Reshaping an antibody against a bacterial PTS IIB component

The starting design is an antibody Fv, with a heavy chain (HC) and a light chain (LC), modelled against the glucose-like IIB component of a bacterial PTS system. All the structures and outcomes here come from prediction, and none has been measured in a lab.

Target: MNYESLAETILHFIGGKENVKEITYCATRLRFTLVDDSKANTATLNATKGVKGVLCRGGQYQIVIGWDVGNVYKEIIRIGNFDAVNWFQ

Starting design: VH: EVQLQQSGAELVKPGASVKLSCTASGFTVTDFSMHWVKQRPEQGLEWIGRIFISLGSIKYDPKFQGKATITADTSSNAAYLQLSSLTSEDTAVYFCARLDNLGDYWGQGTLVTVSS VL: DIVLTQSPASLAVSLGQRATISCRASESIDDDGIEELHWYQQKPGQPPKLLIYRVSYLDSGIPTRFSGSGSRTDFTLTINPVEADDVATYYCQQDGSYSRAFGGGTKLEIK

Co-folded model of the target and the binder:
């Protein structure tokens, strides 16, 4: 169990890499725009070690991670081959 | 209920190969990270590697490169460990496990004895 | 490659007393702002069982008499009070991106 395993679990239970339109993060949260929100397994994600909460706000599927969210984001980008968005540059 | 059922004990000769199975119930094996761990008497635990088929991920500890091959199969709902070119150093109990942020599940272990 | 060194290799503790098990890493584990250091219990003839993850978090169903602490290179599993059911070998384990290392184990016995 590490950042890679947490990223794998998150990516799988939000519906897989094909269900992700966009991903970013800020503060303590991952922020997903999903193709189909109904494919995300919110109960399983809330039960995941390293996930502090799951919220749906403003058309985003948000997963609360904490101060180490950037490390989880990097692993998700790598595993899913997503284009990274740098919010701080 | 998550369960992992491993294949029975193996008695094999040096130089042979063996393929161990780990059948899952309560989840689809290709949707989770499936690990293999070796335990020799008085040597403790050694991680061999893992496979996560649906995410296209497979990794081995460098010590097991060329020795171990990990596969998984949706139709049988099982993970497999193949060990090649067996020596007495391969005599051990081999565990399969589902190790992730949702739980920590282990099979009962399979004893492999390499004997001339 | 991180090497985990456990001490002692074995210990005998009276029922009701405190047991302390040490795990030392060959290099700091906190490099990415997280310490992926876990503790497993293994009883004879059984698979390992997760006790504690990420240094100090108890796995579900694990009694509060188990606790973990430490940082960087020095980690401790504490069992207080020790009960007869705790006779087992205990392993620390580091979950790295490229390899996963186990400590050599510490055998706990009741004297």
């Amino acid at each position: 169990m590490n950042y890679e395993s947490l990223a794998e679990t998150i990516l799988h239970f939000i519906g897989g890499k094909e269900n992700v339109k966009e991903i970013t993060y800020c503060a303590t949260r991952l922020r997903f725009t999903l193709v189909d929100d109904s494919k995300a397994n919110t109960a399983t994600l809330n039960a995941t070690k390293g996930v502090k909460g799951v919220l749906c706000r403003g058309g985003q599927y948000q997963i609360v991670i904490g101060w180490d969210v950037g490390n989880v984001y990097k692993e998700i980008i790598r595993i899913g081959n997503f284009d990274a968005v740098n919010w701080f540059q | 209920e998550v369960q992992l059922q491993q294949s029975g004990a193996e008695l094999v000769k040096p130089g042979a190969s063996v393929k161990l199975s780990c059948t899952a119930s309560g989840f689809t094996v290709t949707d989770f990270s499936m690990h293999w761990v070796k335990q020799r008497p008085e040597q403790g635990l050694e991680w061999i590697g893992r496979i996560f088929i649906s995410l296209g991920s497979i990794k081995y500890d460098p010590k097991f490169q060329g020795k171990a091959t990990i596969t998984a199969d949706t139709s049988s709902n099982a993970a497999y460990l193949q060990l090649s070119s067996l020596t007495s150093e391969d005599t051990a109990v081999y565990f399969c496990a589902r190790l992730d942020n949702l739980g920590d599940y282990w099979g009962q272990g399979t004893l492999v004895t390499v004997s001339s | 490659d991180i090497v985990l060194t456990q001490s002692p290799a074995s210990l005998a503790v009276s029922l009701g007393q405190r047991a302390t098990i040490s795990c030392r890493a060959s290099e700091s584990i906190d490099d990415d702002g997280i310490e992926e250091l876990h503790w497993y219990q293994q009883k004879p003839g059984q698979p390992p069982k997760l006790l504690i993850y990420r240094v100090s978090y108890l796995d579900s169903g694990i009694p509060t008499r188990f606790s973990g602490s430490g940082s960087r290179t020095d980690f401790t599993l504490t069992i207080n009070p020790v009960e007869a059911d705790d006779v087992a070998t205990y392993y620390c384990q580091q979950d790295g991106s490229y390899s996963r290392a186990f400590g050599g184990g510490t055998k706990l016995e009741i004297k």

Numbering runs sequentially along each chain. Antibody residues always carry HC or LC, and residues without a prefix belong to the target.

The Fv sits around the target's N-terminus and first helix. The light chain gathers about Met1, Asn2 and Tyr3, while CDR-H1 and CDR-H2 follow the helix, where HC Arg50 forms salt bridges with Glu4 and Glu8. CDR-H3 lies between that helix and the stretch from Thr44 to Lys49. Each round makes one or more swaps in the incumbent, the best design so far, and is judged against it.

Round 1 tries HC N101Y. This CDR-H3 asparagine rests against Met1, Leu6, Thr48 and Lys49, and hydrogen bonds to Ser5 and the backbones of Leu6 and Lys49. Computed binding goes down sharply, and the variant has no reliable placement on the target. Tyrosine probably cannot reproduce the amide's hydrogen bonds, since its hydroxyl sits much farther from the main chain.

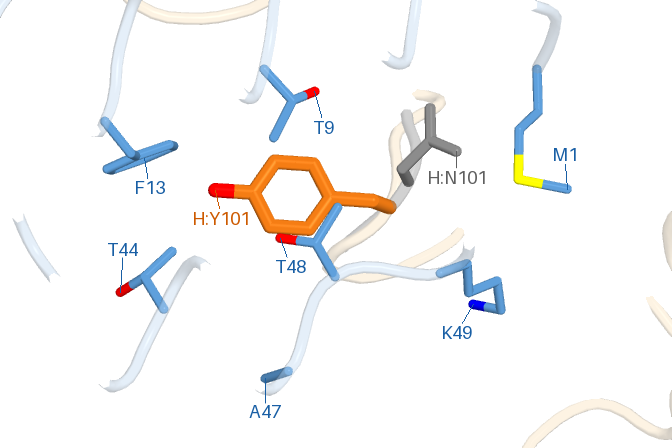
HC N101Y, overlaid on the earlier pose near Met1, Thr48 and Lys49, with the old side chain gray, the new one orange and target residues blue. The close-ups each come from a single predicted structure, whose polar contacts are dashed; the discussion ignores those that don't recur across predictions.

Round 2 brings LC I29V + D95E. LC Ile29 has no lasting contact with the target, whereas LC Asp95 touches Met1 and Asn2 and hydrogen bonds to the Met1 backbone. The modelled interface deteriorates badly, leaving no dependable pose. Glutamate may overshoot that backbone, or valine may support CDR-L1 less well, and the pairing cannot tell us which.

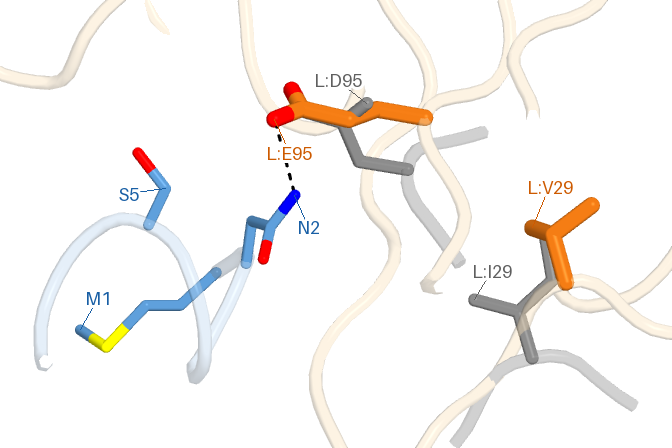
LC I29V + D95E, shown with Met1, Asn2 and Ser5.

In round 3, HC G103A adds a methyl group to a CDR-H3 glycine that has no consistent target contact. Computed binding goes down steeply, and the pose becomes uncertain. The contacts do not explain this, though glycine may allow a backbone shape the loop needs.

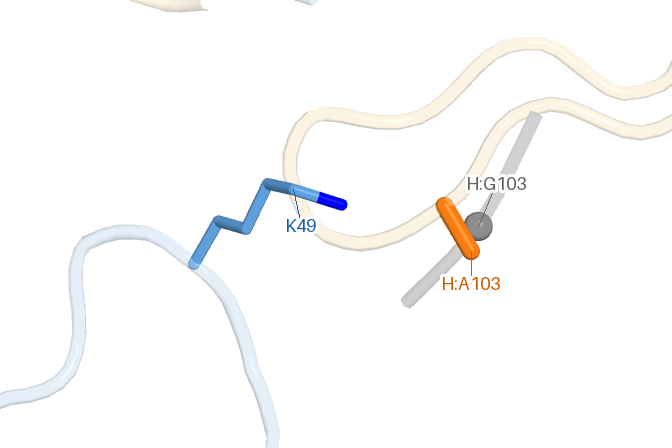
HC G103A, superimposed on the earlier pose beside Lys49.

Round 4 combines LC D32G + G96V. LC Asp32 only grazes Tyr3 and Asn71, and LC Gly96 just brushes Asn2. The modelled interface deteriorates severely, with no convincing pose. Such faint contacts explain little, but removing one glycine and adding another could reshape either loop.

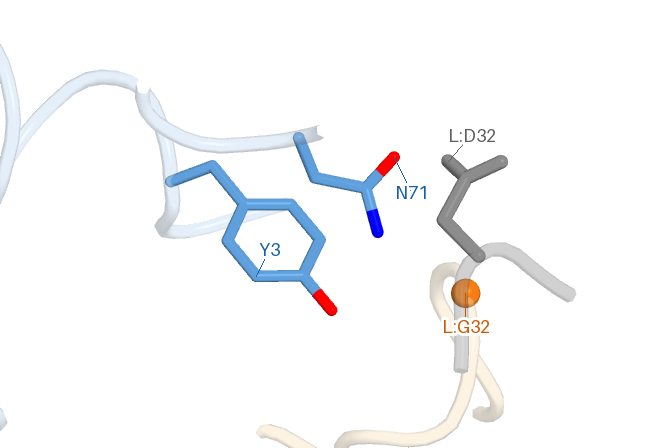
LC D32G with Tyr3 and Asn71.

Round 5 replaces two acids through HC D100Y + LC E36L. HC Asp100 lies at the fringe of Met1 and Thr9, and LC Glu36 leans on Asn2. Computed binding goes a long way down, and the Fv finds no clear position. Leucine may be a poor neighbour for the polar Asn2, or tyrosine may disturb CDR-H3.

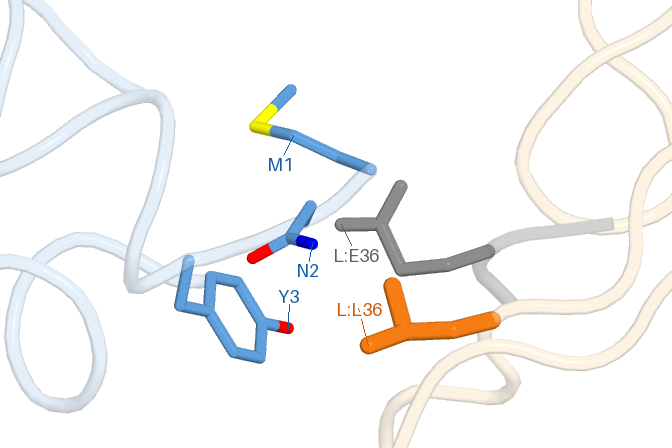
LC E36L beside Met1, Asn2 and Tyr3.

Round 6 tests HC D31Y alone, at a CDR-H1 aspartate that rests against His12. The modelled interface deteriorates greatly, and no trustworthy pose emerges. An aromatic ring can stack on histidine, but this spot seems to prefer a short carboxylate that can accept a hydrogen bond.

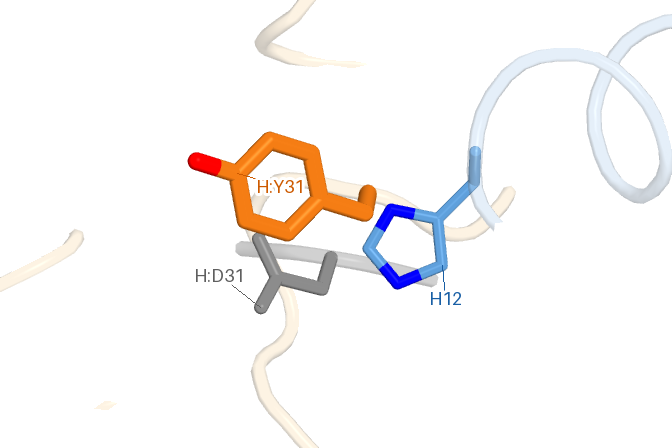
HC D31Y next to His12.

Round 7 is HC N101D, returning to the asparagine that bonds to Ser5 and the Leu6 and Lys49 backbones. Computed binding goes down heavily, again without a settled pose. Aspartate has nearly the same shape but cannot donate a side-chain hydrogen bond. It would also put a charge in an enclosed spot, a cost that nearby Lys49 apparently does not repay.

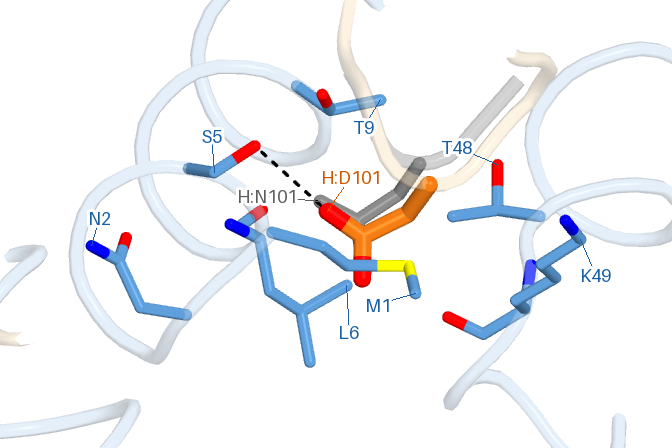
HC N101D among Met1, Ser5, Leu6, Thr48 and Lys49.

Round 8 makes three swaps, HC D31L + HC D100R + LC I34Y. The original residues lie against His12, at the edge of Met1 and Thr9, and against Tyr3, respectively. The modelled interface deteriorates drastically, and the placement is unreliable. Losing HC Asp31 is a suspect after round 6, but the charge reversal in CDR-H3 or the added bulk by Tyr3 could be as damaging.

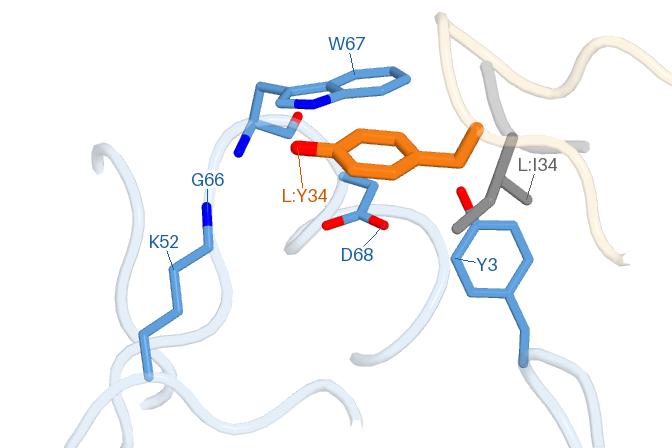
LC I34Y, overlaid on the earlier pose near Tyr3, Trp67 and Asp68.

Round 9 pairs HC N101W + LC D59Y. HC Asn101 holds its hydrogen bonds to Ser5, Leu6 and Lys49, while LC Asp59 makes a salt bridge with Lys49. Computed binding goes up, and this variant becomes the incumbent.

HC Trp101 spreads across Met1, Asn2, Ser5, Leu6, Lys49 and Gly50. It keeps the hydrogen bond to Ser5 and the main-chain bond to Lys49, and bonds to the backbone of Asn2 instead of Leu6. LC Tyr59 lies against Lys49 in place of the salt bridge. Elsewhere, HC Ser54 gains a hydrogen bond to His12, HC Leu55 also reaches His12, and LC Ile34 meets Trp67, while HC Leu102 lets go of Thr9 and Phe13. Tryptophan may suit this site because it combines a broad surface with a ring NH donor, which both tyrosine and aspartate lack. Neither swap is tested alone, however, so the gain belongs to the pair.

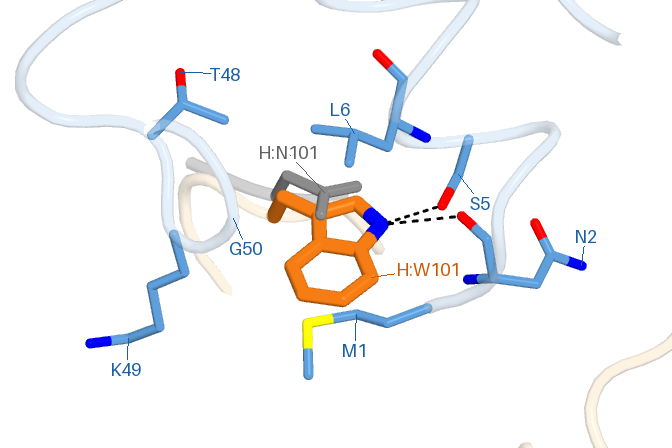
HC N101W surrounded by Met1, Asn2, Ser5, Leu6, Lys49 and Gly50.

Round 10 applies HC D31Y + LC D31E + LC H38F. HC Asp31 now hydrogen bonds to His12, LC Asp31 skims Tyr3, and LC His38 bonds to the Met1 backbone. The modelled interface deteriorates markedly, with no credible pose. HC D31Y was costly alone in the starting design and may be enough here, although phenylalanine also has no way to keep the side-chain bond to Met1.

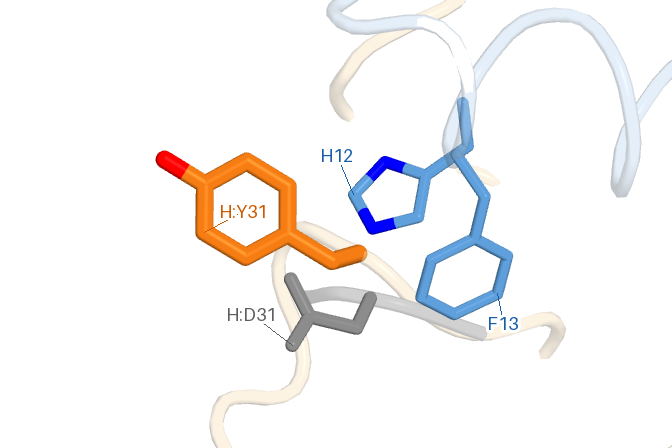
HC D31Y with His12 and Phe13.

Round 11 introduces HC L102F + LC D95G + LC Y98K. HC Leu102 nestles against Thr44, Ala47 and Thr48, LC Asp95 hydrogen bonds to Met1 and Asn2, and LC Tyr98 has no regular target contact. Computed binding goes far down, and the pose is unresolved. Glycine removes a carboxylate beside the target's N-terminus, and phenylalanine may fit the leucine's niche poorly, but the blame cannot be divided among the three.

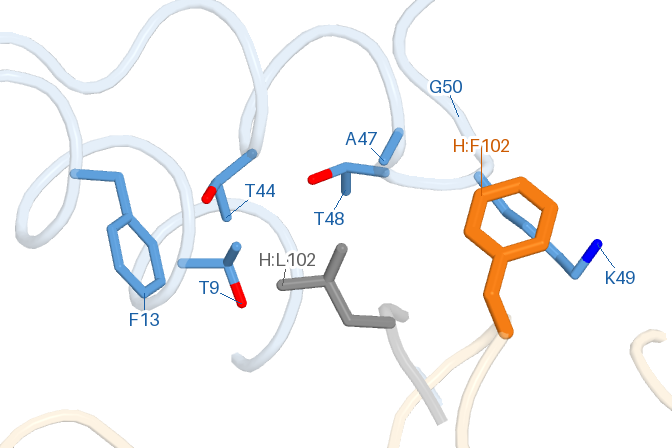
HC L102F, superimposed on the earlier pose near Thr44, Ala47 and Thr48.

In round 12 the swaps are HC F52M + LC I34R. HC Phe52 covers Glu8 and His12, and LC Ile34 touches Tyr3 and Trp67. The modelled interface deteriorates sharply, leaving the arrangement in doubt. A flexible methionine may cover the helix less well than a flat ring, and arginine may be too long and polar for a position beside two aromatics.

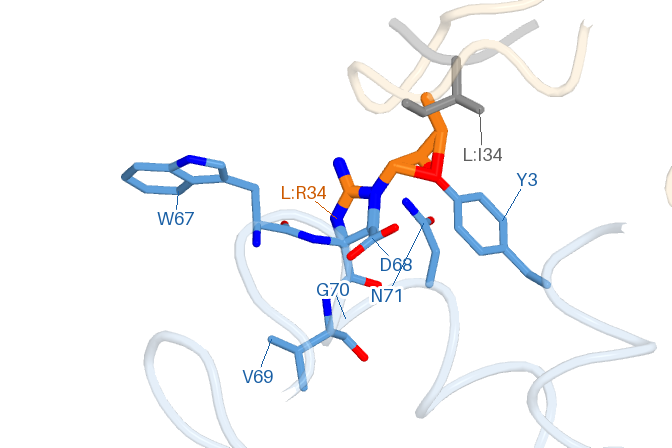
LC I34R near Tyr3, Trp67 and Asp68.

Round 13 takes HC F52Y + LC Y53M, changing the ring over Glu8 and His12 along with a framework tyrosine that contacts Met1 and Lys49. Computed binding goes down by a wide margin, and no pose is secure. The added hydroxyl could crowd the helix, or methionine could be a poor substitute for the ring against Met1 and Lys49.

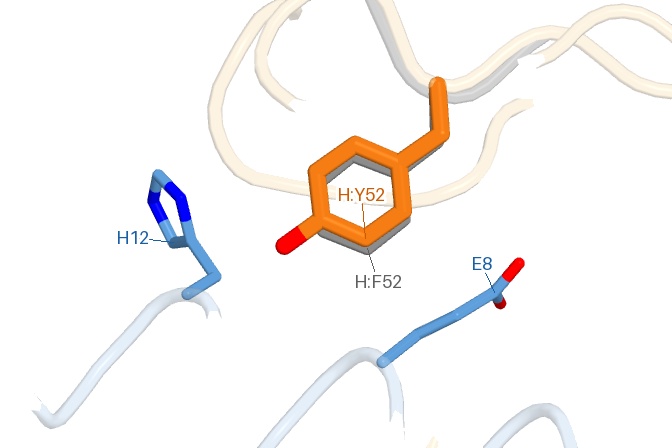
HC F52Y, overlaid on the earlier pose with Glu8 and His12.

Round 14 uses LC H38L + Y53Q. Both original residues meet Met1, the histidine through a hydrogen bond to its backbone and the tyrosine through packing that extends to Lys49. The modelled interface deteriorates severely, without a dependable placement. Leucine cannot make that bond and glutamine offers no ring, so the pair plausibly dismantles the seat for Met1.

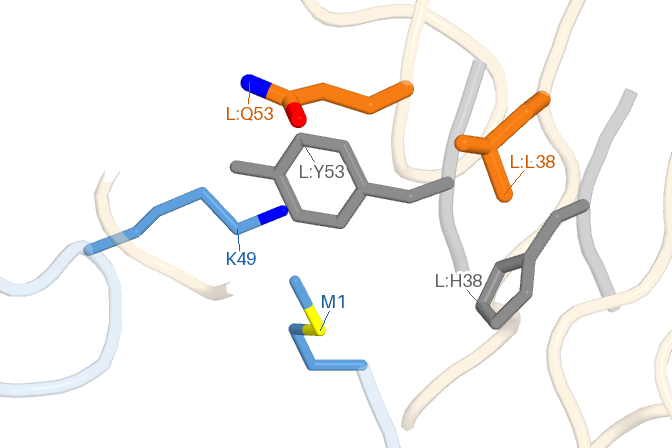
LC H38L + Y53Q around Met1 and Lys49.

Round 15 tries HC L55I + HC S57T + LC D31Q. HC Leu55 lies on Glu8 and His12, while HC Ser57 and LC Asp31 make only glancing contact with Glu8 and Tyr3, respectively. Computed binding goes up substantially, and the variant takes over as the incumbent, retaining the round 9 swaps.

HC Ile55 keeps both contacts and adds Leu11, HC Thr57 hydrogen bonds to Glu8, and LC Gln31 settles against Tyr3. Isoleucine and threonine branch close to the backbone, which may hold them in useful orientations along the helix. Neutral glutamine may also sit more comfortably by an aromatic ring than aspartate does. Any of the three could be contributing.

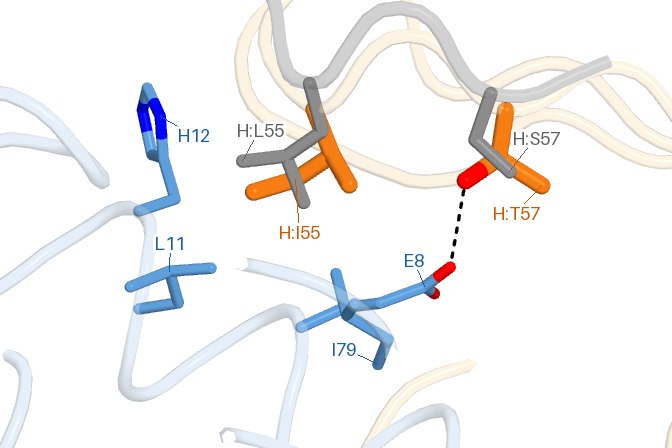
HC L55I + S57T with Glu8, Leu11, His12 and Ile79.

Round 16 makes the single swap LC E36D, shortening the acid that leans on Asn2. The modelled interface improves, and this design becomes the incumbent. LC Asp36 still touches Asn2, so the contacts offer no clear explanation. Perhaps the shorter side chain keeps a useful charge near the N-terminus while fitting more easily.

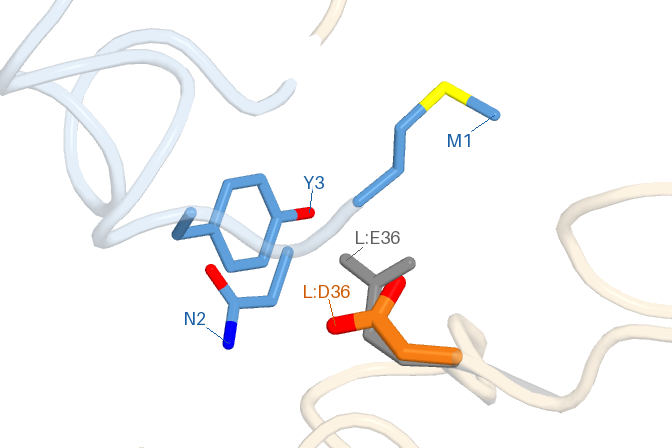
LC E36D alongside Met1, Asn2 and Tyr3.

The best design overall is the one from round 16, carrying HC L55I + S57T + N101W and LC D31Q + E36D + D59Y. Its computed binding is far above that of the start, and its interface is predicted with confidence, although the LC Gln31 contact with Tyr3 no longer stands out.

Final design: VH: EVQLQQSGAELVKPGASVKLSCTASGFTVTDFSMHWVKQRPEQGLEWIGRIFISIGTIKYDPKFQGKATITADTSSNAAYLQLSSLTSEDTAVYFCARLDWLGDYWGQGTLVTVSS VL: DIVLTQSPASLAVSLGQRATISCRASESIDQDGIEDLHWYQQKPGQPPKLLIYRVSYLYSGIPTRFSGSGSRTDFTLTINPVEADDVATYYCQQDGSYSRAFGGGTKLEIK

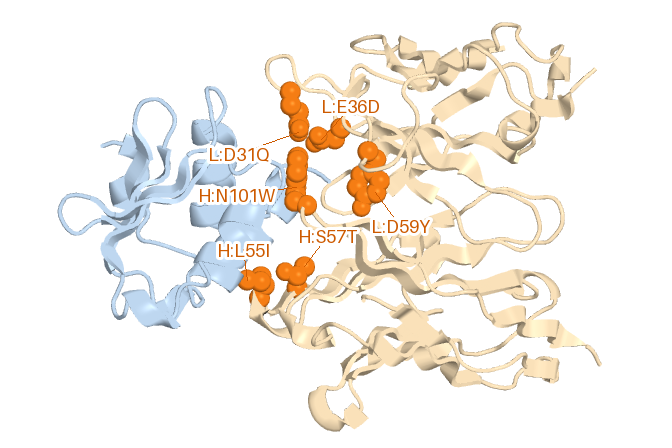
The whole final complex, with the target pale blue, the binder pale orange and side chains that differ from the start as orange spheres.

Against this target, the predictions favor a binder that encloses the N-terminus with both rings and polar groups. HC Trp101 supplies broad packing and hydrogen bonds between the first helix and Lys49, accompanied by LC Tyr59 on that lysine. LC His38 and LC Asp95 bond to the Met1 backbone, LC Tyr53 covers Met1 and Lys49, and a short acid at LC 36 suits Asn2.

Along the helix, the favored design offers positive charge from HC Arg50 and HC Lys59 to the glutamates, and a hydroxyl from HC Thr57 to Glu8. HC Phe52 and HC Ile55 provide nonpolar cover, while the small, polar HC Asp31 and HC Ser54 bond to His12. At the flanks, aliphatic side chains serve: HC Leu102 by Thr44, Ala47 and Thr48, and LC Ile34 by Tyr3 and Trp67.

The clearest things to avoid, each predicted to be very costly alone, are tyrosine or aspartate at HC 101, tyrosine at HC 31, and alanine in place of HC Gly103. Replacing LC His38, LC Tyr53, LC Asp95 or HC Phe52 also looks risky, though that evidence comes only from combined swaps.